Side-chain changes in an antibody Fv modelled against a MarR family regulator

The target is a DNA-binding MarR family transcriptional regulator from Pseudorhizobium flavum.

Target sequence: MPDDVRISGPVMLVLSALGATRNGICGNEILLTTGLDSGSLDPVLTQLERDGWVESDWEDIDPSELERPKRRLYALSDLGRSKTEQLLANLFQFAG

Starting Fv, with heavy (HC) and light (LC) chains each numbered sequentially: VH: EVKLVESGGDLVKPGGSLKLSCAASGFEFDLHYMSWVRQTPDKRLEWVATINSDGSYTYYPDSVKGRFTISRDNAKNTLYLQIDSLKSEDTAIYFCARILGPISFDYWGQGTSVTVSS VL: DIVMTQSPATLSVTPGDRVSLSCRASQTVGEYLHWYQQKSHESPRLLIKFADTLDSGIPSRFSGSGSGSDFTLSINSVEPEDVGVYYCQNSYNGEFTFGGGTKLEIK

Predicted complex (target, then binder):
């Protein structure tokens, strides 16, 4: 199959990490979960957010109370969850 | 703290049936695909079933299709494998496995032993 | 079916050696290749996903390389705790097939 039919390993790892939780997770947790470096992660998150598969927002905390800055949290959108499920289903379709 | 505990393995006769269970804890069970993978006496590993997060889709290799049925109860955090029409080649240790990424098995239980013998 | 062939079947080494384990697929699997370690009396443990990405908590002495149909797992300085059987597994086209394993043992 042409390469454009398959999602890259980094993209699948990011989708899988985000799909494993209901809550948003920060970039450092995605790095730890996936094993990717930041150079591989950042382009993937940017593209997935542009495509509407990933949403991000600042965590809902008061940084003055926790003595740290707010972190950017990433999560799959409803579209991203649906598309991820379709990718997995297509993979098993070929195993038939 | 991810924990997967299999049970239900037994000695059974050819043509018999058996139901295996896997109790899951320490993670969001209803967000994960789950699988059964078996290890035969010669130490070979063989995937035998996968189920998606809500149980709406199940997947099997041809070698067990029609005889094996994977299911889950997300309210009880439990995965099941029904094995019918047992054959001697089904003798194995059966592992419950969690799927992460595009189908790598990131956590495995300790396994439950199934022996098919006359 | 995609057949995964691992070589050698057994590898006997001295601690500190650099070792390489081979996995060959009967057709291209792209980068959809994963490695597991199974120690005696234990369940398999995921080591490497997508050919070259270490799973969380795996020591940096392990590394993976390759794409397509030829893959290598390397241990740059073997330690006694690395004794066990190493399996490769493809996930291309949704049919998960494992290699026959390479047994790593200490001389």
């Amino acid at each position: 199959m042409p390469d454009d039919v398959r999602i890259s390993g980094p993209v699948m790892l990011v989708l899988s990490a985000l799909g494993a939780t209901r809550n948003g997770i920060c970039g450092n947790e995605i790095l730890l979960t996936t094993g990717l470096d930041s150079g591989s992660l950042d382009p993937v998150l940017t593209q997935l957010e542009r495509d509407g598969w990933v949403e991000s927002d600042w965590e809902d905390i008061d940084p003055s109370e926790l003595e740290r800055p707010k972190r950017r949290l990433y999560a799959l959108s409803d579209l991203g969850r649906s598309k991820t499920e379709q990718l997995l289903a297509n993979l098993f379709q070929f195993a038939g | 703290e991810v924990k997967l505990v299999e049970s239900g393995g037994d000695l059974v006769k050819p043509g018999g049936s058996l139901k295996l269970s896997c109790a899951a804890s320490g993670f969001e069970f209803d967000l994960h695909y789950m699988s059964w993978v078996r290890q035969t006496p010669d130490k070979r590993l063989e995937w035998v079933a996968t189920i998606n997060s809500d149980g709406s889709y199940t997947y099997y290799p041809d070698s067990v299709k029609g005889r094996f049925t994977i299911s889950r109860d997300n309210a009880k955090n439990t995965l099941y494998l029904q094995i019918d029409s047992l054959k001697s080649e089904d003798t194995a240790i059966y592992f419950c496995a969690r799927i992460l990424g595009p189908i790598s098995f990131d956590y495995w239980g300790q396994g439950t032993s199934v022996t098919v013998s006359s | 079916d995609i057949v995964m062939t691992q070589s050698p079947a057994t590898l006997s080494v001295t601690p500190g050696d650099r070792v390489s384990l081979s996995c060959r697929a009967s057709q291209t699997v792209g980068e959809y290749l994963h490695w597991y370690q199974q120690k005696s009396h234990e369940s398999p443990r995921l080591l490497i996903k997508f050919a070259d990405t270490l799973d969380s908590g795996i020591p940096s002495r392990f590394s993976g390389s390759g794409s397509g149909s030829d893959f290598t797992l390397s241990i740059n300085s073997v330690e006694p705790e690395d004794v066990g059987v190493y399996y490769c597994q493809n996930s291309y086209n949704g049919e998960f097939t494992f290699g026959g394993g390479t047994k790593l043992e200490i001389k």

All structures and binding outcomes here are computational predictions, not experimental measurements.

1. The first round combines HC S53K with LC G30D, T53I and F96L, and the design ranks higher than the start, becoming the incumbent. HC Lys53 forms a salt bridge with target Glu85 and a hydrogen bond to the target's Gly19 backbone, where serine made no lasting contact. LC Ile53 lies against target Pro10, Leu13 and Leu36, a nonpolar patch suited to isoleucine; threonine met Leu13 and Gly35. LC Leu96 largely gives up contact with target Phe92, and LC Asp30 stays clear of the interface. The two changes at position 53 are plausible contributors, but neither is isolated.

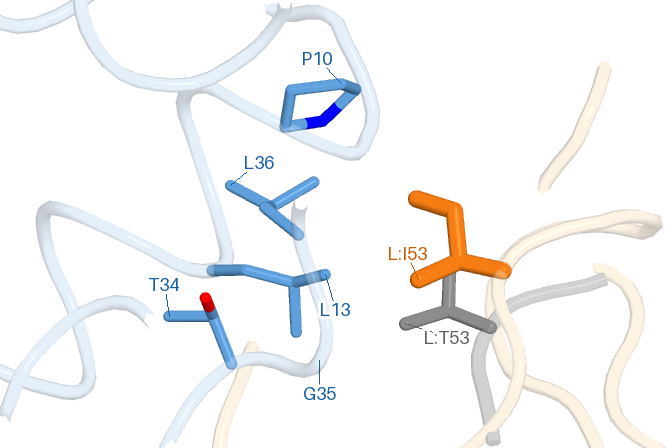
LC T53I near target Pro10, Leu13 and Leu36, with the old side chain gray, the new one orange and target residues blue. Each close-up shows one of several predicted models, with close polar atoms joined by dashes; a bond that most other predictions lack is treated as absent in the text.

2. With HC I103Y and LC L54Y, N93S and G94T, the design ranks far lower. HC Tyr103 adds target Leu91 to its Phe92 contact, while LC positions 54 and 93 remain peripheral. LC Thr94 meets target Phe92 but loses glycine's backbone hydrogen bond with Leu91. A branched residue may disfavor the loop shape this bond needs, although the other changes could also be responsible.

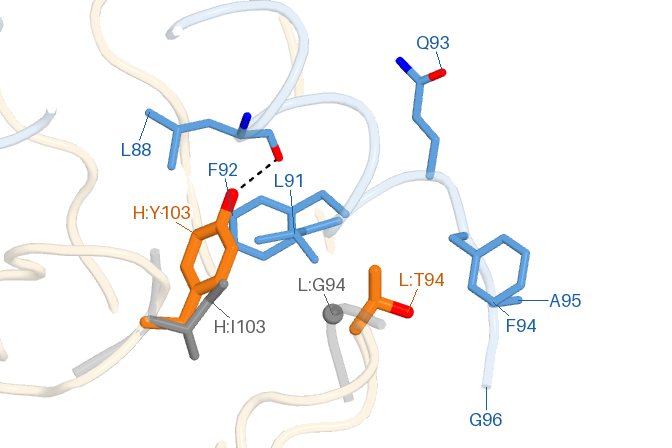
HC I103Y and LC G94T beside target Leu91, Phe92 and Phe94.

3. HC L100F alone leaves the ranking essentially unchanged and is not kept. Leucine in this CDR-H3 position rests on target Ser16, whereas phenylalanine also covers Leu13, Ala17, Thr33 and Thr34. HC Lys53 meanwhile loses its bond to target Gly19. The broader footprint brings no net predicted benefit here.

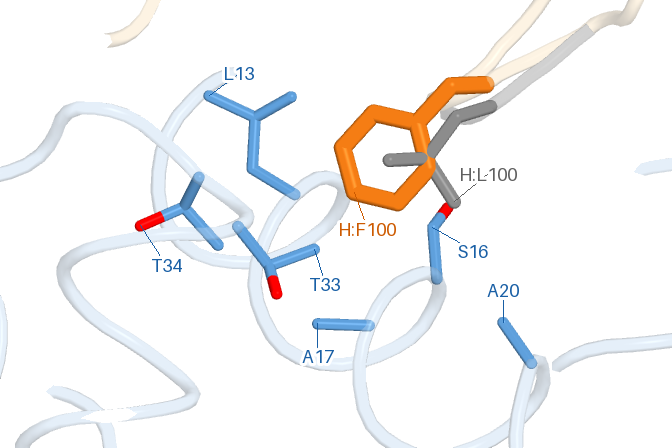
HC L100F among target Leu13, Ser16, Ala17, Thr33 and Thr34.

4. The design carrying HC L31Q ranks worse than the incumbent. Both side chains lie along target Ala20, Thr21 and Arg22, and HC Glu28 even gains hydrogen bonds to the latter two. The contacts therefore do not explain the decline. Possibly the polar amide pays a cost for shedding water that leucine avoids.

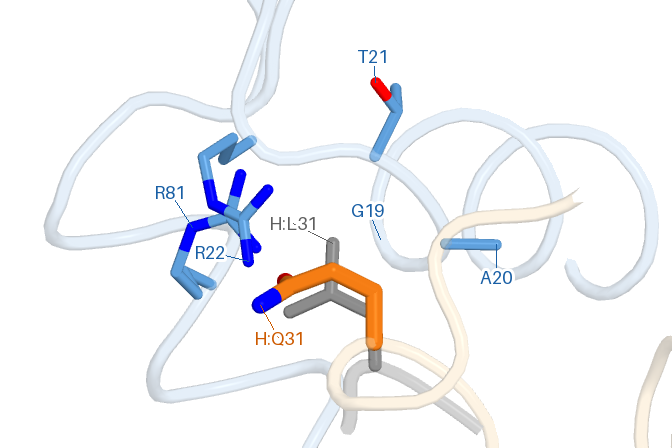
HC L31Q against target Ala20, Thr21 and Arg22.

5. After HC I103A, the design ranks level with the incumbent, which stays. Isoleucine touches target Phe92, and alanine no longer reaches the target. That contact appears dispensable, perhaps because several other binder residues also surround the ring.

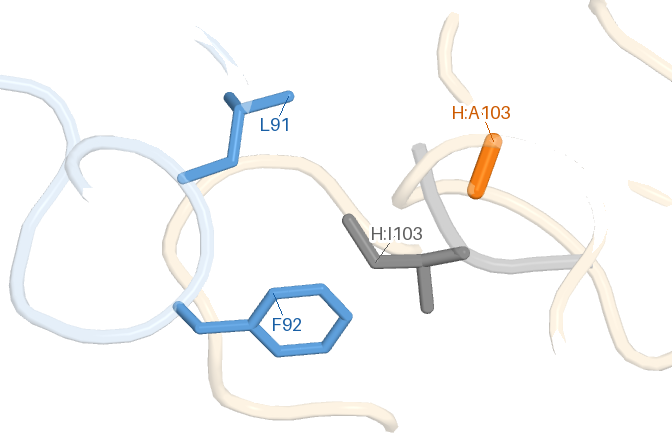
HC I103A near target Leu91 and Phe92.

6. Pairing HC L31T with HC Y33N yields a design that ranks much worse. HC Thr31 gains a hydrogen bond to the backbone of target Ala20 but loses Thr21. HC Tyr33 had hydrogen-bonded to target Glu85 while covering Leu88 and Phe92; asparagine only grazes Leu88. The backbone bond between LC Gly94 and target Leu91 also disappears. Removing the aromatic ring is a likely cause, though the two changes cannot be separated.

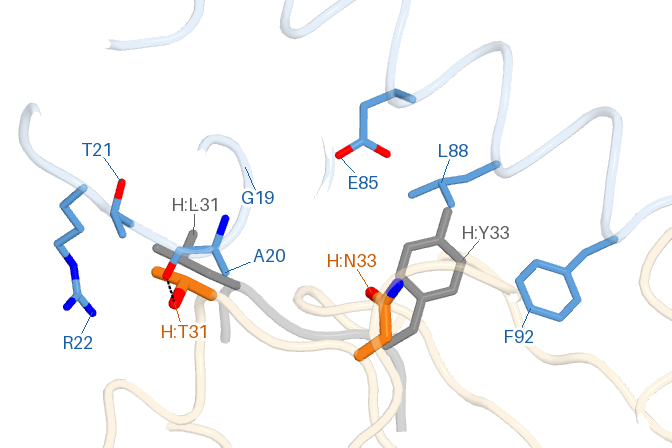
HC L31T and Y33N with target Ala20, Arg22, Glu85, Leu88 and Phe92.

7. HC Y33W together with HC P102G ranks better, and both changes pass into the new incumbent. Tryptophan preserves the hydrogen bond to target Glu85 and spreads over Glu85, Leu88, Ala89 and Phe92. Its indole offers both a donor and a broad nonpolar face, matching this part of the helix. HC Gly102 gives up proline's close contact with target Met12 and Leu91, while HC Trp47 and LC Leu96 close in on Phe92. HC Lys53 loses its bond to target Gly19. The gain may reflect the larger ring, a freer CDR-H3, or both.

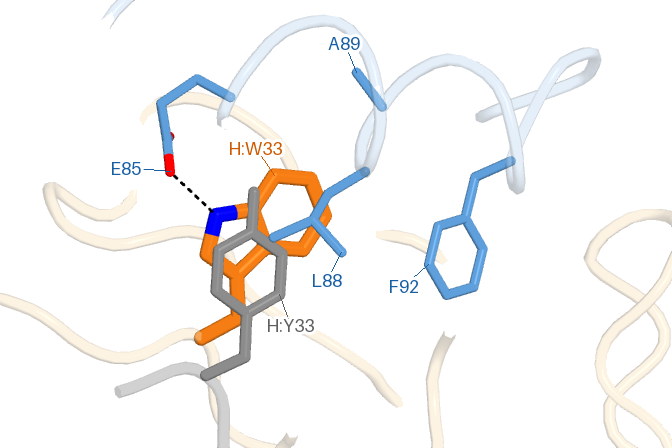
HC Y33W alongside target Glu85, Leu88, Ala89 and Phe92.

8. LC I53Y ranks neither higher nor lower and is set aside. Tyrosine covers the same target residues as isoleucine: Pro10, Leu13 and Leu36. Nearby, LC Lys49 shifts its hydrogen bond from the backbone of target Thr34 to that of Thr33, and LC Ser56 loses its bond to target Leu32. The patch seems to accept either aliphatic or aromatic bulk.

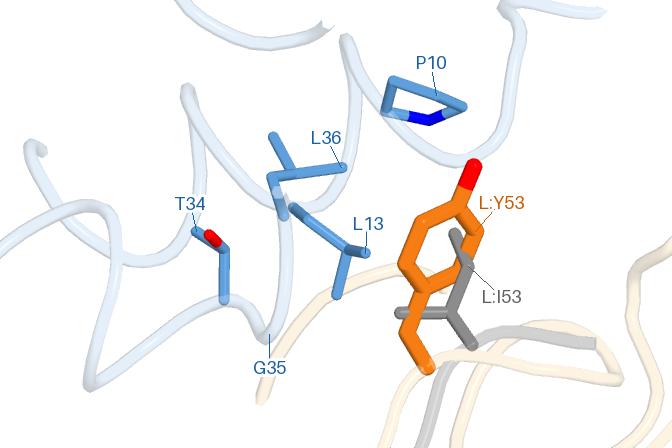
LC I53Y facing target Pro10, Leu13 and Leu36.

9. HC L100F, now made alongside HC Trp33 and Gly102, ranks higher and joins the incumbent. Leucine here touches only target Leu13, while phenylalanine spans Leu13, Ser16, Ala17, Thr33 and Thr34. These are the contacts it made in round 3, so they alone cannot explain the difference. The neighboring glycine may let the loop seat a longer side chain more comfortably.

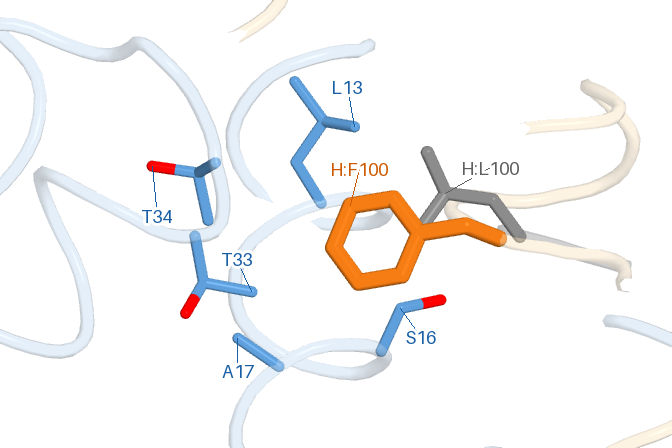
HC L100F with target Leu13, Ser16, Ala17, Thr33 and Thr34.

10. Changing HC Y59F and G101P along with LC I53T and G94E makes the design rank far lower. HC Phe59 keeps its contact with target Phe92. HC Pro101, which has no backbone NH, meets target Leu88 and Phe92 but loses glycine's hydrogen bond to Ser16, and HC Phe100 slips off target Leu13 and Ala17. LC Thr53 leaves the nonpolar patch for target Gly35, while LC Glu94 trades the backbone bond with target Leu91 for contact with Ala95. Any of these losses could contribute.

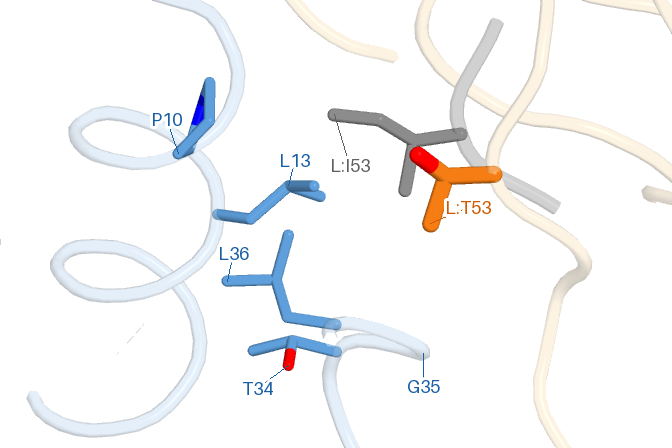
LC I53T near target Pro10, Leu13, Gly35 and Leu36.

11. With HC F100Q the ranking holds roughly steady, and phenylalanine is retained. Glutamine replaces the ring's broad contact with a hydrogen bond to the backbone of target Thr33. An aromatic residue thus seems unnecessary. Reach may matter more in this background, since both side chains extend to Thr33 and leucine does not.

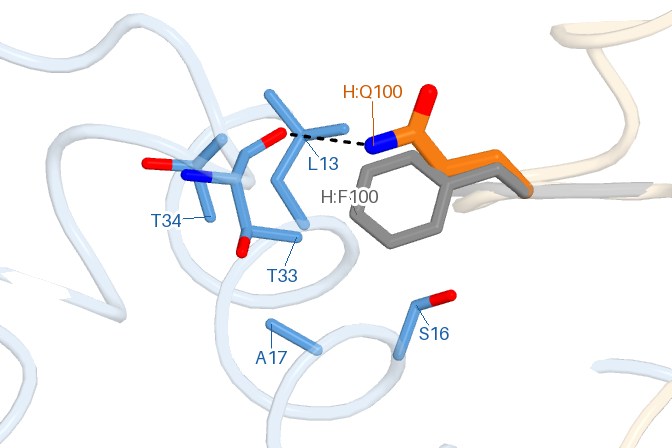
HC F100Q beside target Leu13, Ser16, Thr33 and Thr34.

12. HC L31F with LC N93V ranks on a par with the incumbent, and neither is adopted. HC Phe31 preserves leucine's contacts with target Ala20, Thr21 and Arg22. LC Val93 loses asparagine's contact with target Phe94 and only brushes Arg6 and Leu91. Taken with round 4, this suggests that HC position 31 prefers a nonpolar side chain, with little to gain from extra size.

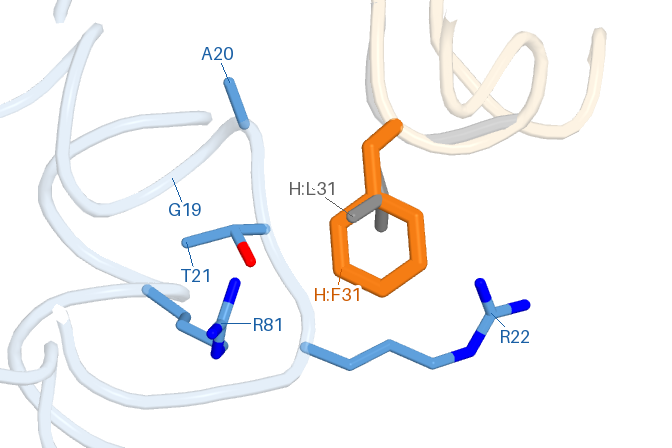
HC L31F next to target Ala20, Thr21 and Arg22.

13. The pair HC I103F and LC E31Q also ranks much like the incumbent and is not carried forward. HC Phe103 adds target Leu88 to the contacts with Leu91 and Phe92. LC Gln31 loses glutamate's contact with target Ser8 and its hydrogen bond to the Gly9 backbone. The effects may cancel, or both may be small, as round 5 suggests for HC position 103.

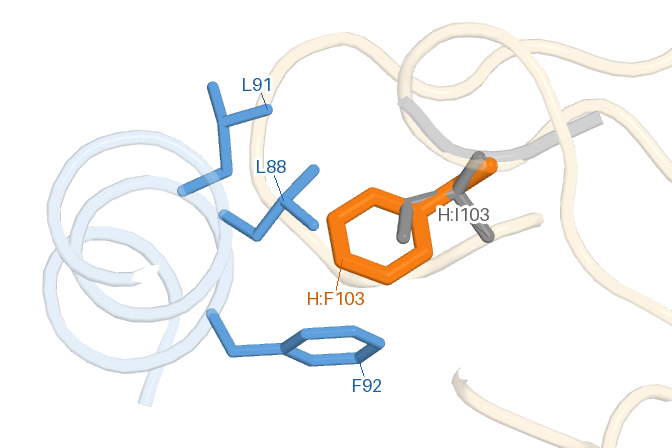
HC I103F among target Leu88, Leu91 and Phe92.

14. When HC N52Y accompanies HC K53H, the design ranks far worse. HC Tyr52 presses against target Glu85, which asparagine only skimmed. Histidine, shorter than lysine and mostly neutral, loses the salt bridge to Glu85, though it also removes a positive charge close to target Arg81. HC Trp33 loses its hold on target Glu85 and Ala89. The lost charge pair, crowding by tyrosine, or both probably account for the drop.

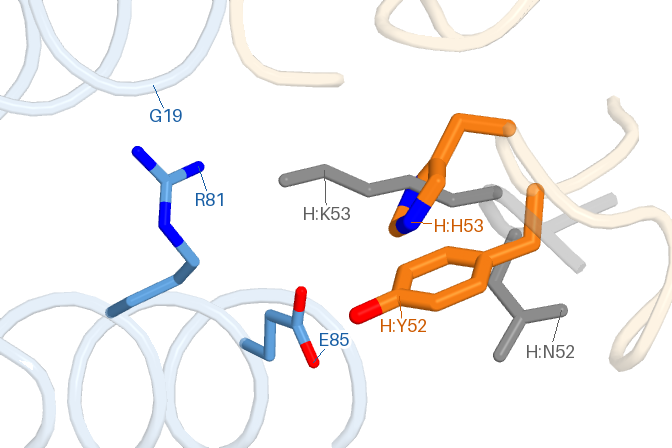
HC N52Y and K53H near target Gly19, Arg81 and Glu85.

15. A design with HC E28D, W33Y and G102M and LC E95N ranks lower. The shorter HC Asp28 loses the salt bridge to target Arg22. HC Tyr33 still hydrogen-bonds to target Glu85 but covers less of the helix, and HC Trp47 and LC Leu96 withdraw from target Phe92. HC Met102 gains contact with target Met12 and Leu88, while LC Asn95 loses a faint contact with target Phe94. The result is consistent with round 7, but again does not separate HC positions 33 and 102.

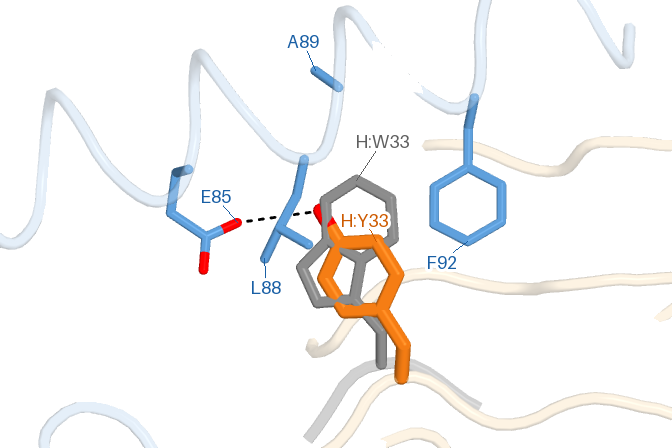
HC W33Y against target Glu85, Leu88, Ala89 and Phe92.

The best design overall is the incumbent from round 9, which ranks far higher than the start and has a confidently predicted interface. It carries HC Y33W, S53K, L100F and P102G, and LC G30D, T53I and F96L.

Final sequences: VH: EVKLVESGGDLVKPGGSLKLSCAASGFEFDLHWMSWVRQTPDKRLEWVATINKDGSYTYYPDSVKGRFTISRDNAKNTLYLQIDSLKSEDTAIYFCARIFGGISFDYWGQGTSVTVSS VL: DIVMTQSPATLSVTPGDRVSLSCRASQTVDEYLHWYQQKSHESPRLLIKFADILDSGIPSRFSGSGSGSDFTLSINSVEPEDVGVYYCQNSYNGELTFGGGTKLEIK

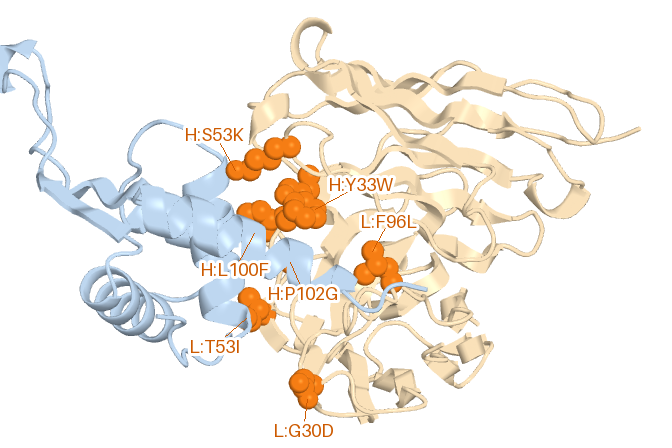
The final complex, with the target pale blue, the binder pale orange and side chains that differ from the start as orange spheres.

On the target helix running from Glu85 to Phe92, the predictions favor a large aromatic hydrogen-bond donor at HC 33 and a long positive side chain at HC 53, both engaging Glu85. HC Trp47, Thr50 and Tyr59 and LC Leu96 complete the enclosure of target Phe92. The target's Pro10, Leu13 and Leu36 patch suits isoleucine or tyrosine at LC 53. With glycine at HC 102, HC 100 does well with a side chain that reaches target Thr33, whether phenylalanine or glutamine. Around target Arg22, the favored arrangement is a nonpolar residue at HC 31 with salt bridges from HC Glu28 and Asp30.

The predictions also favor keeping LC Gly94 and HC Gly101, whose backbones bond to target Leu91 and Ser16, although neither is tested alone. They argue against glutamine at HC 31 and, less directly, against a small polar residue at HC 33 or disruption of the contacts around target Glu85. Added bulk at HC 103 brings no predicted advantage.